A helical minibinder against an archaeal thioredoxin domain

A proline presents its rigid, nonpolar ring from a helix of our target, an archaeal thioredoxin domain-containing protein. Facing it is a minibinder of 73 residues. Nothing here is measured in a lab: structures and outcomes alike are computed.

Target: MAIDIGDAAPDYELKNANASVGDIRMTLEESRGENGLIVVFECNHCPYVIANISRMDAMAEESNSAGIGFVGINSNDPLVYPDDSYENMEKRAQAMPYPYLHDSTQDVAHAYGAKRTPEFFLFDSELTLVYKGRMDDSPRNPTLVQTNELRDAVEAMLNGKKPSVSQTESIGCSVKWKA

Starting binder: MDEAFLRLMERAVNEPGRTAFQAFMIVFSYARAKGLDFNPAFDMVDIADEAESEEEAMRRLREYVAEVRRRHQ

The proline is target Pro47, with Tyr48, Ile50 and Ala51 nearby. Surrounding loops supply Tyr81, Asp83, Ser174 and the positively charged Arg116, Arg140 and Lys176. The binder meets them with its second helix (including positions 21 to 32) and its third (including 38 to 49). Mutations are always in the binder, and each design is built on the running best, initially the starting sequence.

We begin with Phe21→Leu + Asp46→Glu. Phe21 rests on target Tyr81, while Asp46 hydrogen-bonds to Tyr48 and forms a salt bridge with Arg140. In the prediction, this pair roughly matches the running best, which stays. Leu21 touches Tyr81 and Lys176, and Glu46 keeps both of the aspartate's partners, so the chemistry is largely preserved.

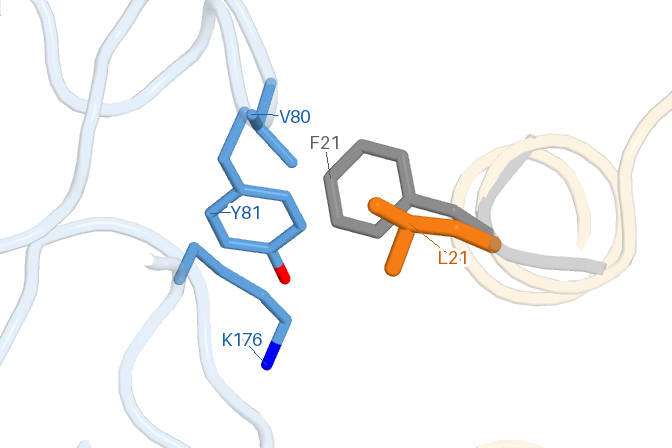
Phe21→Leu near target Val80, Tyr81 and Lys176, with the old binder laid onto the new pose; old side chains are gray, new ones orange and target residues blue. Dashes in these pictures mark polar contacts in a single prediction; the text goes by what most predictions agree on, which may be fewer bonds.

Next comes Phe21→Leu + Asp49→Lys. Phe21 lies on Tyr81; Asp49 pairs with target Arg116 and Lys176 and hydrogen-bonds to Ser174, including its backbone. The variant is expected to be less able to bind. Lys49 loses those bonds and puts positive charge beside Arg116. Since Leu21 was tolerated before, charge reversal is the likelier cause.

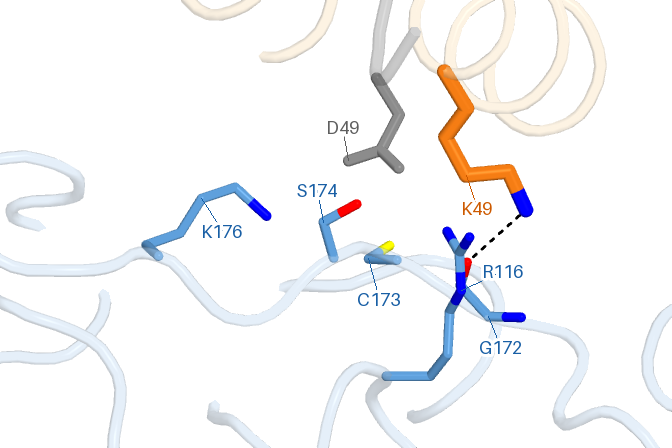
Asp49→Lys beside target Arg116, Ser174 and Lys176.

Consider Phe21→Arg + Phe38→Leu. Phe21 contacts Tyr81, and Phe38 only grazes target Arg140. Predicted binding goes up, and this becomes the running best. Arg21 still lies against Tyr81 and adds a salt bridge to target Asp83, while Leu38 makes no lasting contact. The charge pair may explain the gain, but neither mutation is tested alone.

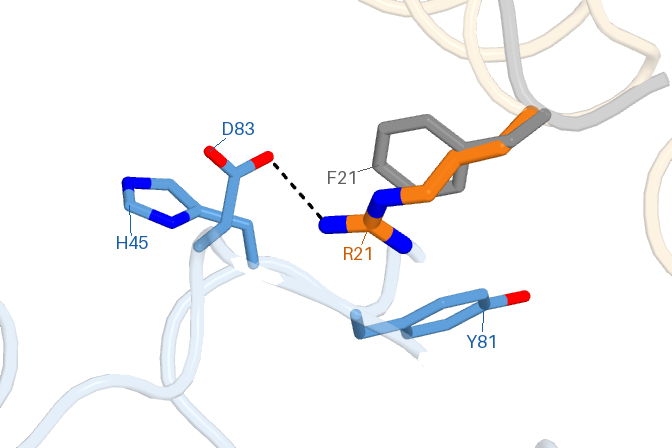
Phe21→Arg with target His45, Tyr81 and Asp83.

Now take Phe28→Asp + Asn39→Phe + Asp46→Asn + Asp49→Glu. Phe28 covers target Pro47 and Ile50, Asn39 and Asp46 bond to Arg140, Asp46 also to Tyr48, and Asp49 holds Arg116, Ser174 and Lys176. This set is predicted to fall far below the running best. No reliable bound arrangement emerges. Placing a charge on a nonpolar patch while disturbing polar bonds is plausibly costly, but we cannot apportion blame.

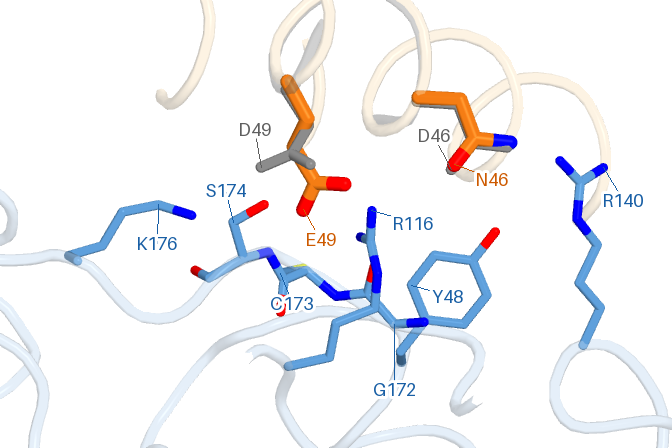
Asp49→Glu and Asp46→Asn near target Tyr48, Arg116, Arg140 and Lys176, with the variant laid onto the earlier design's pose.

In Phe24→Gln + Phe28→Leu, both original rings sit on target Pro47, and Phe28 also reaches Ile50. The modelled binder is less able to bind. Gln24 and Leu28 merely brush Pro47, and binder Arg21 loses its bridge to Asp83. Aromatic faces stack well on proline, and the replacements probably cover it too poorly.

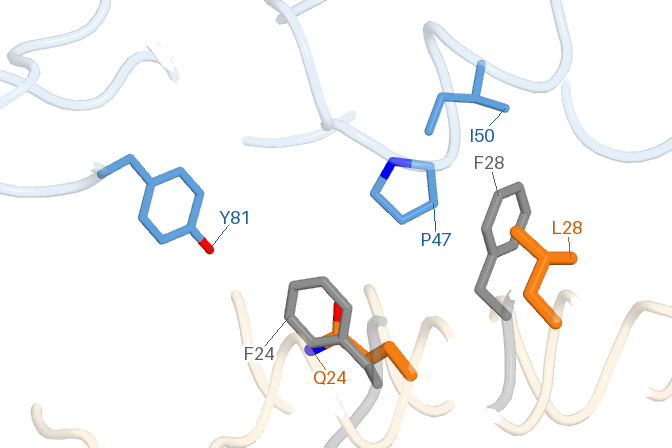
Phe28→Leu and Phe24→Gln with target Pro47, Ile50 and Tyr81.

The design Phe42→Glu + Asp49→Glu changes a ring nestled against target Pro47, Tyr48 and Arg140, and the aspartate serving Arg116, Ser174 and Lys176. Computed binding drops sharply. The complex cannot be placed with confidence, so any reason is tentative: glutamate is a poor substitute for a nonpolar ring, and the longer acid at 49 may also misfit.

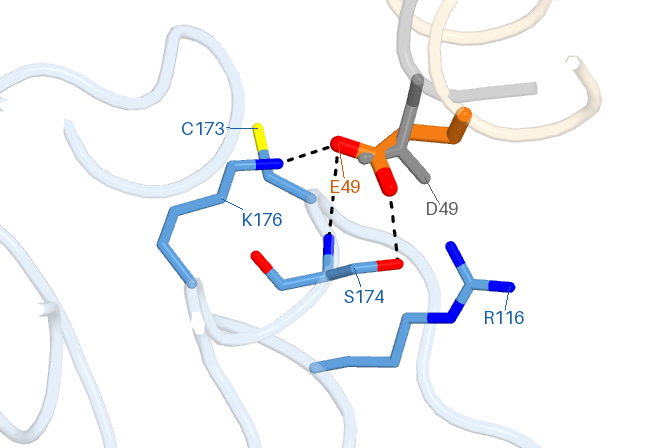
Asp49→Glu near target Arg116, Cys173, Ser174 and Lys176.

Turn to Arg21→Ile + Phe42→Tyr. Arg21 engages Tyr81 and Asp83; Phe42 contacts Pro47, Tyr48 and Arg140. The prediction puts this about level with the running best, which is retained. Ile21 gives up the salt bridge but touches Tyr81 and Lys176. Tyr42 keeps the ring's contacts and hydrogen-bonds to the Pro47 backbone. The Asp83 bridge thus seems dispensable, at least in this combination.

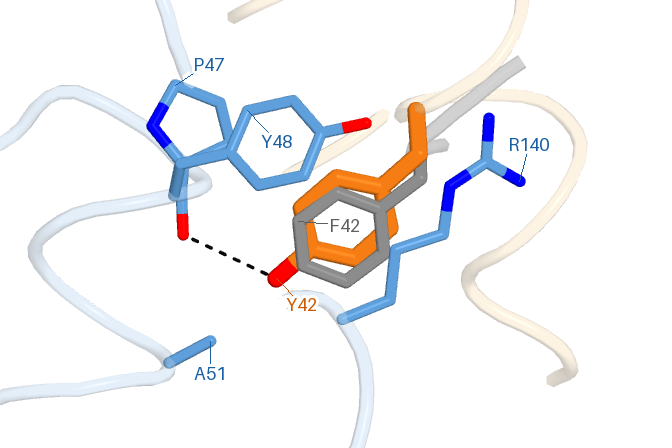
Phe42→Tyr among target Pro47, Tyr48, Ala51 and Arg140.

Arg21→Tyr + Phe42→Tyr replaces the same residues, with the same original partners. This variant is expected to bind less well than the running best. Tyr42 behaves as before, so the difference points to position 21. Yet Tyr21 lies on Tyr81 and hydrogen-bonds to Asp83, and the contacts do not explain why it trails isoleucine.

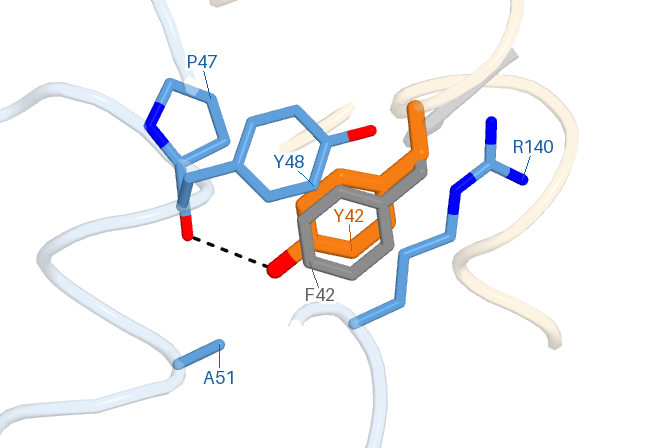
Phe42→Tyr with target Pro47, Tyr48, Ala51 and Arg140.

With Arg21→Gln + Asp43→Tyr, we alter the residues that pair with target Asp83 and Arg140, respectively. Predicted binding goes down. Gln21 retains only Tyr81, Tyr43 simply leans on Arg140, and binder Asn39 loses its hydrogen bond to that arginine. Giving up charge pairs on both helices probably costs more than the packing returns.

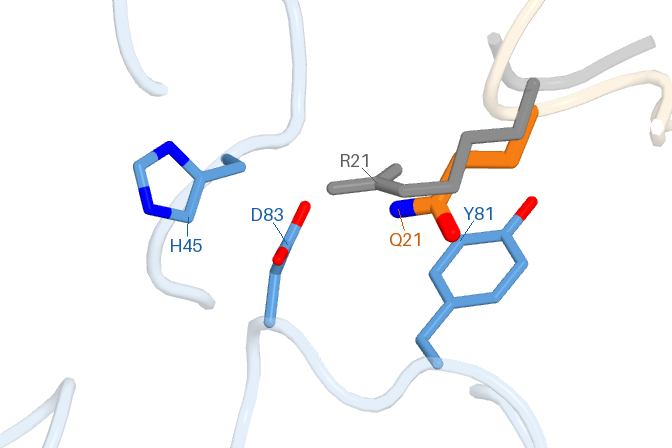
Arg21→Gln near target His45, Tyr81 and Asp83.

Next is Arg11→Glu + Phe24→Tyr + Arg32→Phe + Pro40→Gly. Phe24 rests on target Pro47 and Arg32 on Ile50, while Arg11, in the first helix, and Pro40 have no persistent target contact. The set is predicted to outperform the running best and takes its place. Tyr24 keeps Pro47 and adds a hydrogen bond to Tyr81. Phe32 covers Ile50 and Ala51, and binder Phe42 now reaches Ala51 too. Fuller coverage of the nonpolar patch is a reasonable explanation, though Glu11 and Gly40, still without steady contacts, could contribute indirectly.

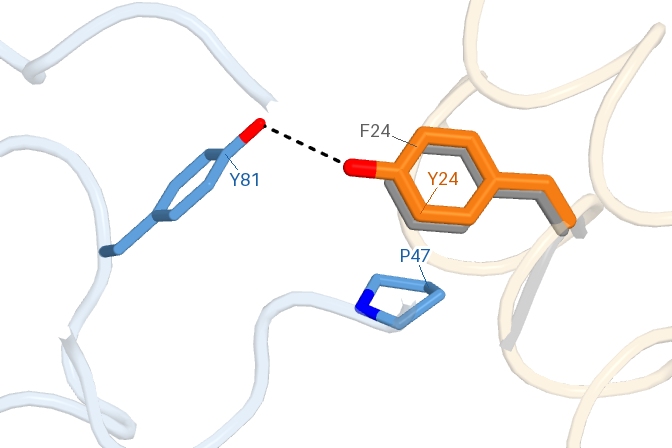
Phe24→Tyr with target Pro47 and Tyr81.

In Phe32→Leu + Asp43→Pro, the original residues cover Ile50 and Ala51 and pair with Arg140, respectively. The variant is expected to be much less able to bind. Leu32 scarcely reaches Ile50, Pro43 has no stable contact, and binder Asn39 again loses its bond to Arg140. Proline, lacking a backbone NH, may also distort the third helix.

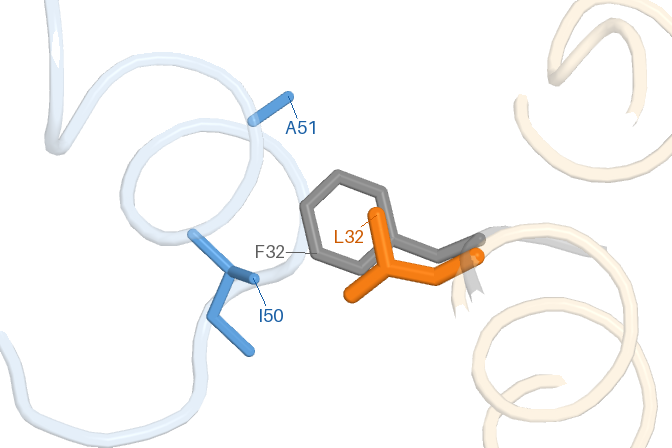
Phe32→Leu beside target Ile50 and Ala51.

Take Phe42→Tyr + Asp49→Glu. Phe42 now touches Pro47, Tyr48, Ala51 and Arg140; Asp49 engages Arg116, Cys173, Ser174 and Lys176. Modelled binding falls. Tyr42 loses Ala51. Glu49 keeps Cys173, Lys176 and the Ser174 backbone, but loses Arg116 and the Ser174 side chain. As Tyr42 was tolerated in an earlier background, the acid's extra length is the stronger suspect.

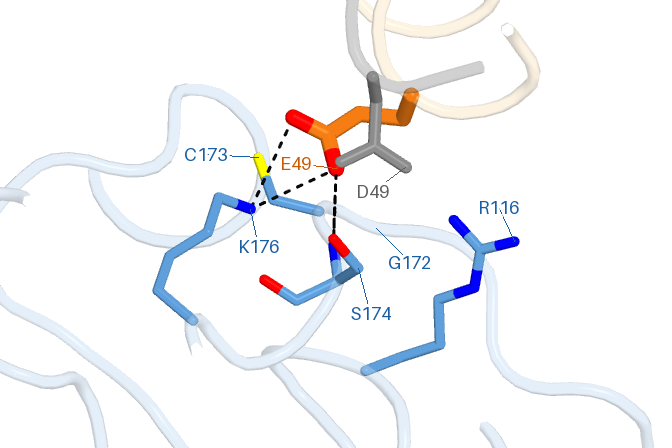
Asp49→Glu among target Arg116, Cys173, Ser174 and Lys176.

Phe28→Ala + Asp49→Ala trims the ring lying over Pro47, Ile50 and Ala51, along with the aspartate at the Arg116, Ser174 and Lys176 cluster. The prediction ranks it far beneath the running best. Ala28 reaches only Pro47, and Ala49 hardly meets Arg116 or Ser174. Methyl groups presumably replace neither the broad packing nor the polar bonds.

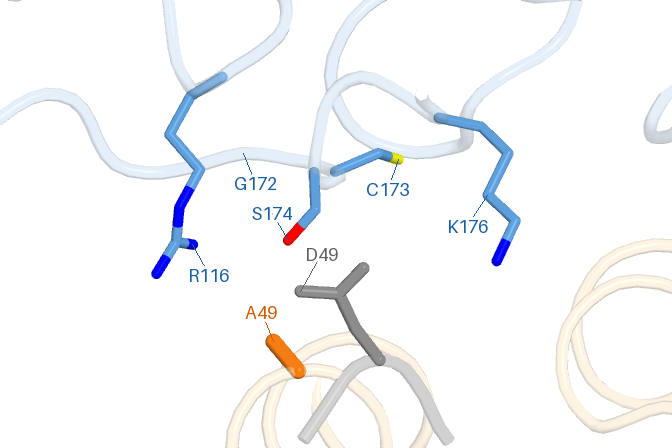
Asp49→Ala near target Arg116, Ser174 and Lys176.

Now consider Phe42→Ile + Asp49→Asn, changing the ring beside Pro47 and Tyr48 and the acid between Arg116 and Lys176. This variant is predicted to bind far less well. No dependable pose is found. Isoleucine is nonpolar but not flat, and asparagine has aspartate's size without its charge; either difference could matter.

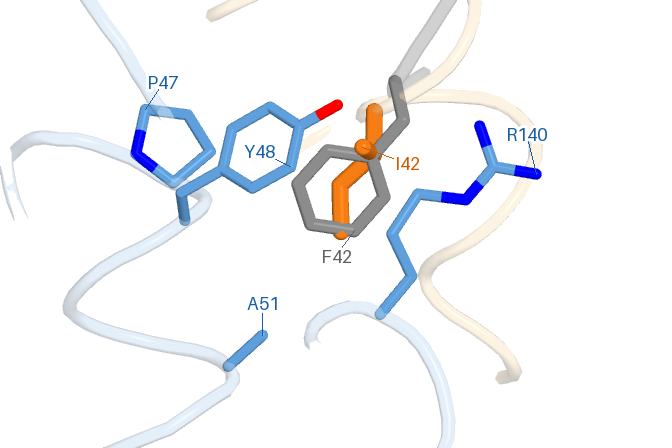
Phe42→Ile with target Pro47, Tyr48, Ala51 and Arg140.

Phe42→Trp + Asp49→Arg alters that same ring on Pro47 and Tyr48 and the same partner of Arg116 and Lys176. Computed binding is far lower. Trp42 keeps most of the packing but loses Ala51, Arg49 brings like charge close to Arg116, and binder Asn39 and Asp43 lose their bonds to Arg140. Repulsion probably contributes, as with Lys49, and the bulkier ring may too.

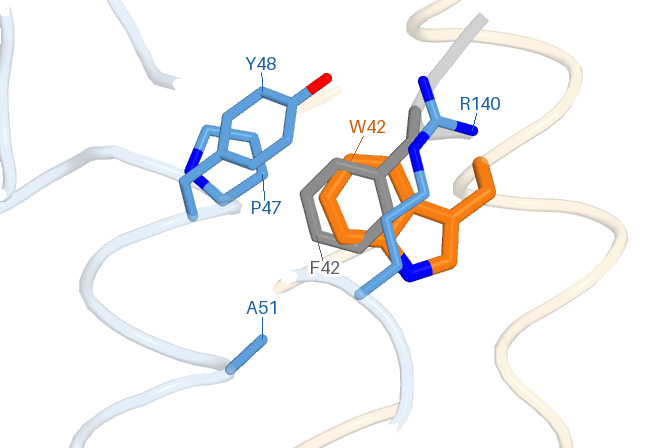
Phe42→Trp among target Pro47, Tyr48, Ala51 and Arg140.

The best design overall carries Arg11→Glu + Phe21→Arg + Phe24→Tyr + Arg32→Phe + Phe38→Leu + Pro40→Gly. It is predicted to bind far better than the start, with a confidently modelled interface.

Final binder: MDEAFLRLMEEAVNEPGRTARQAYMIVFSYAFAKGLDLNGAFDMVDIADEAESEEEAMRRLREYVAEVRRRHQ

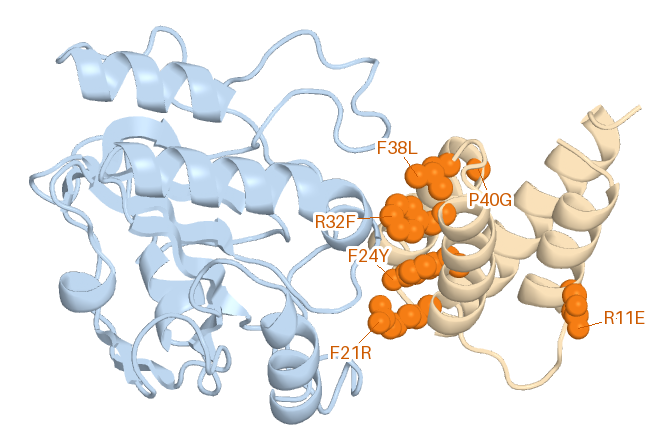
The final complex, with the target pale blue, the binder pale orange and side chains that differ from the start as orange spheres.

What does this target want? The predictions favor aromatic rings at binder positions 24, 28, 32 and 42 over target Pro47, Tyr48, Ile50 and Ala51, supported by Met25 and Val45. They favor aspartate at 49, facing Arg116, Ser174 and Lys176, and Asn39 with acids at 43 and 46 around Arg140. Position 21 is more permissive: arginine reaches Tyr81 and Asp83, but isoleucine does about as well alongside Tyr42. Because the mutations come in groups, these preferences are inferences. The changes to avoid are shrinking the rings or making them acidic, putting proline at 43, and lengthening, neutralizing or reversing the charged side chain at 49.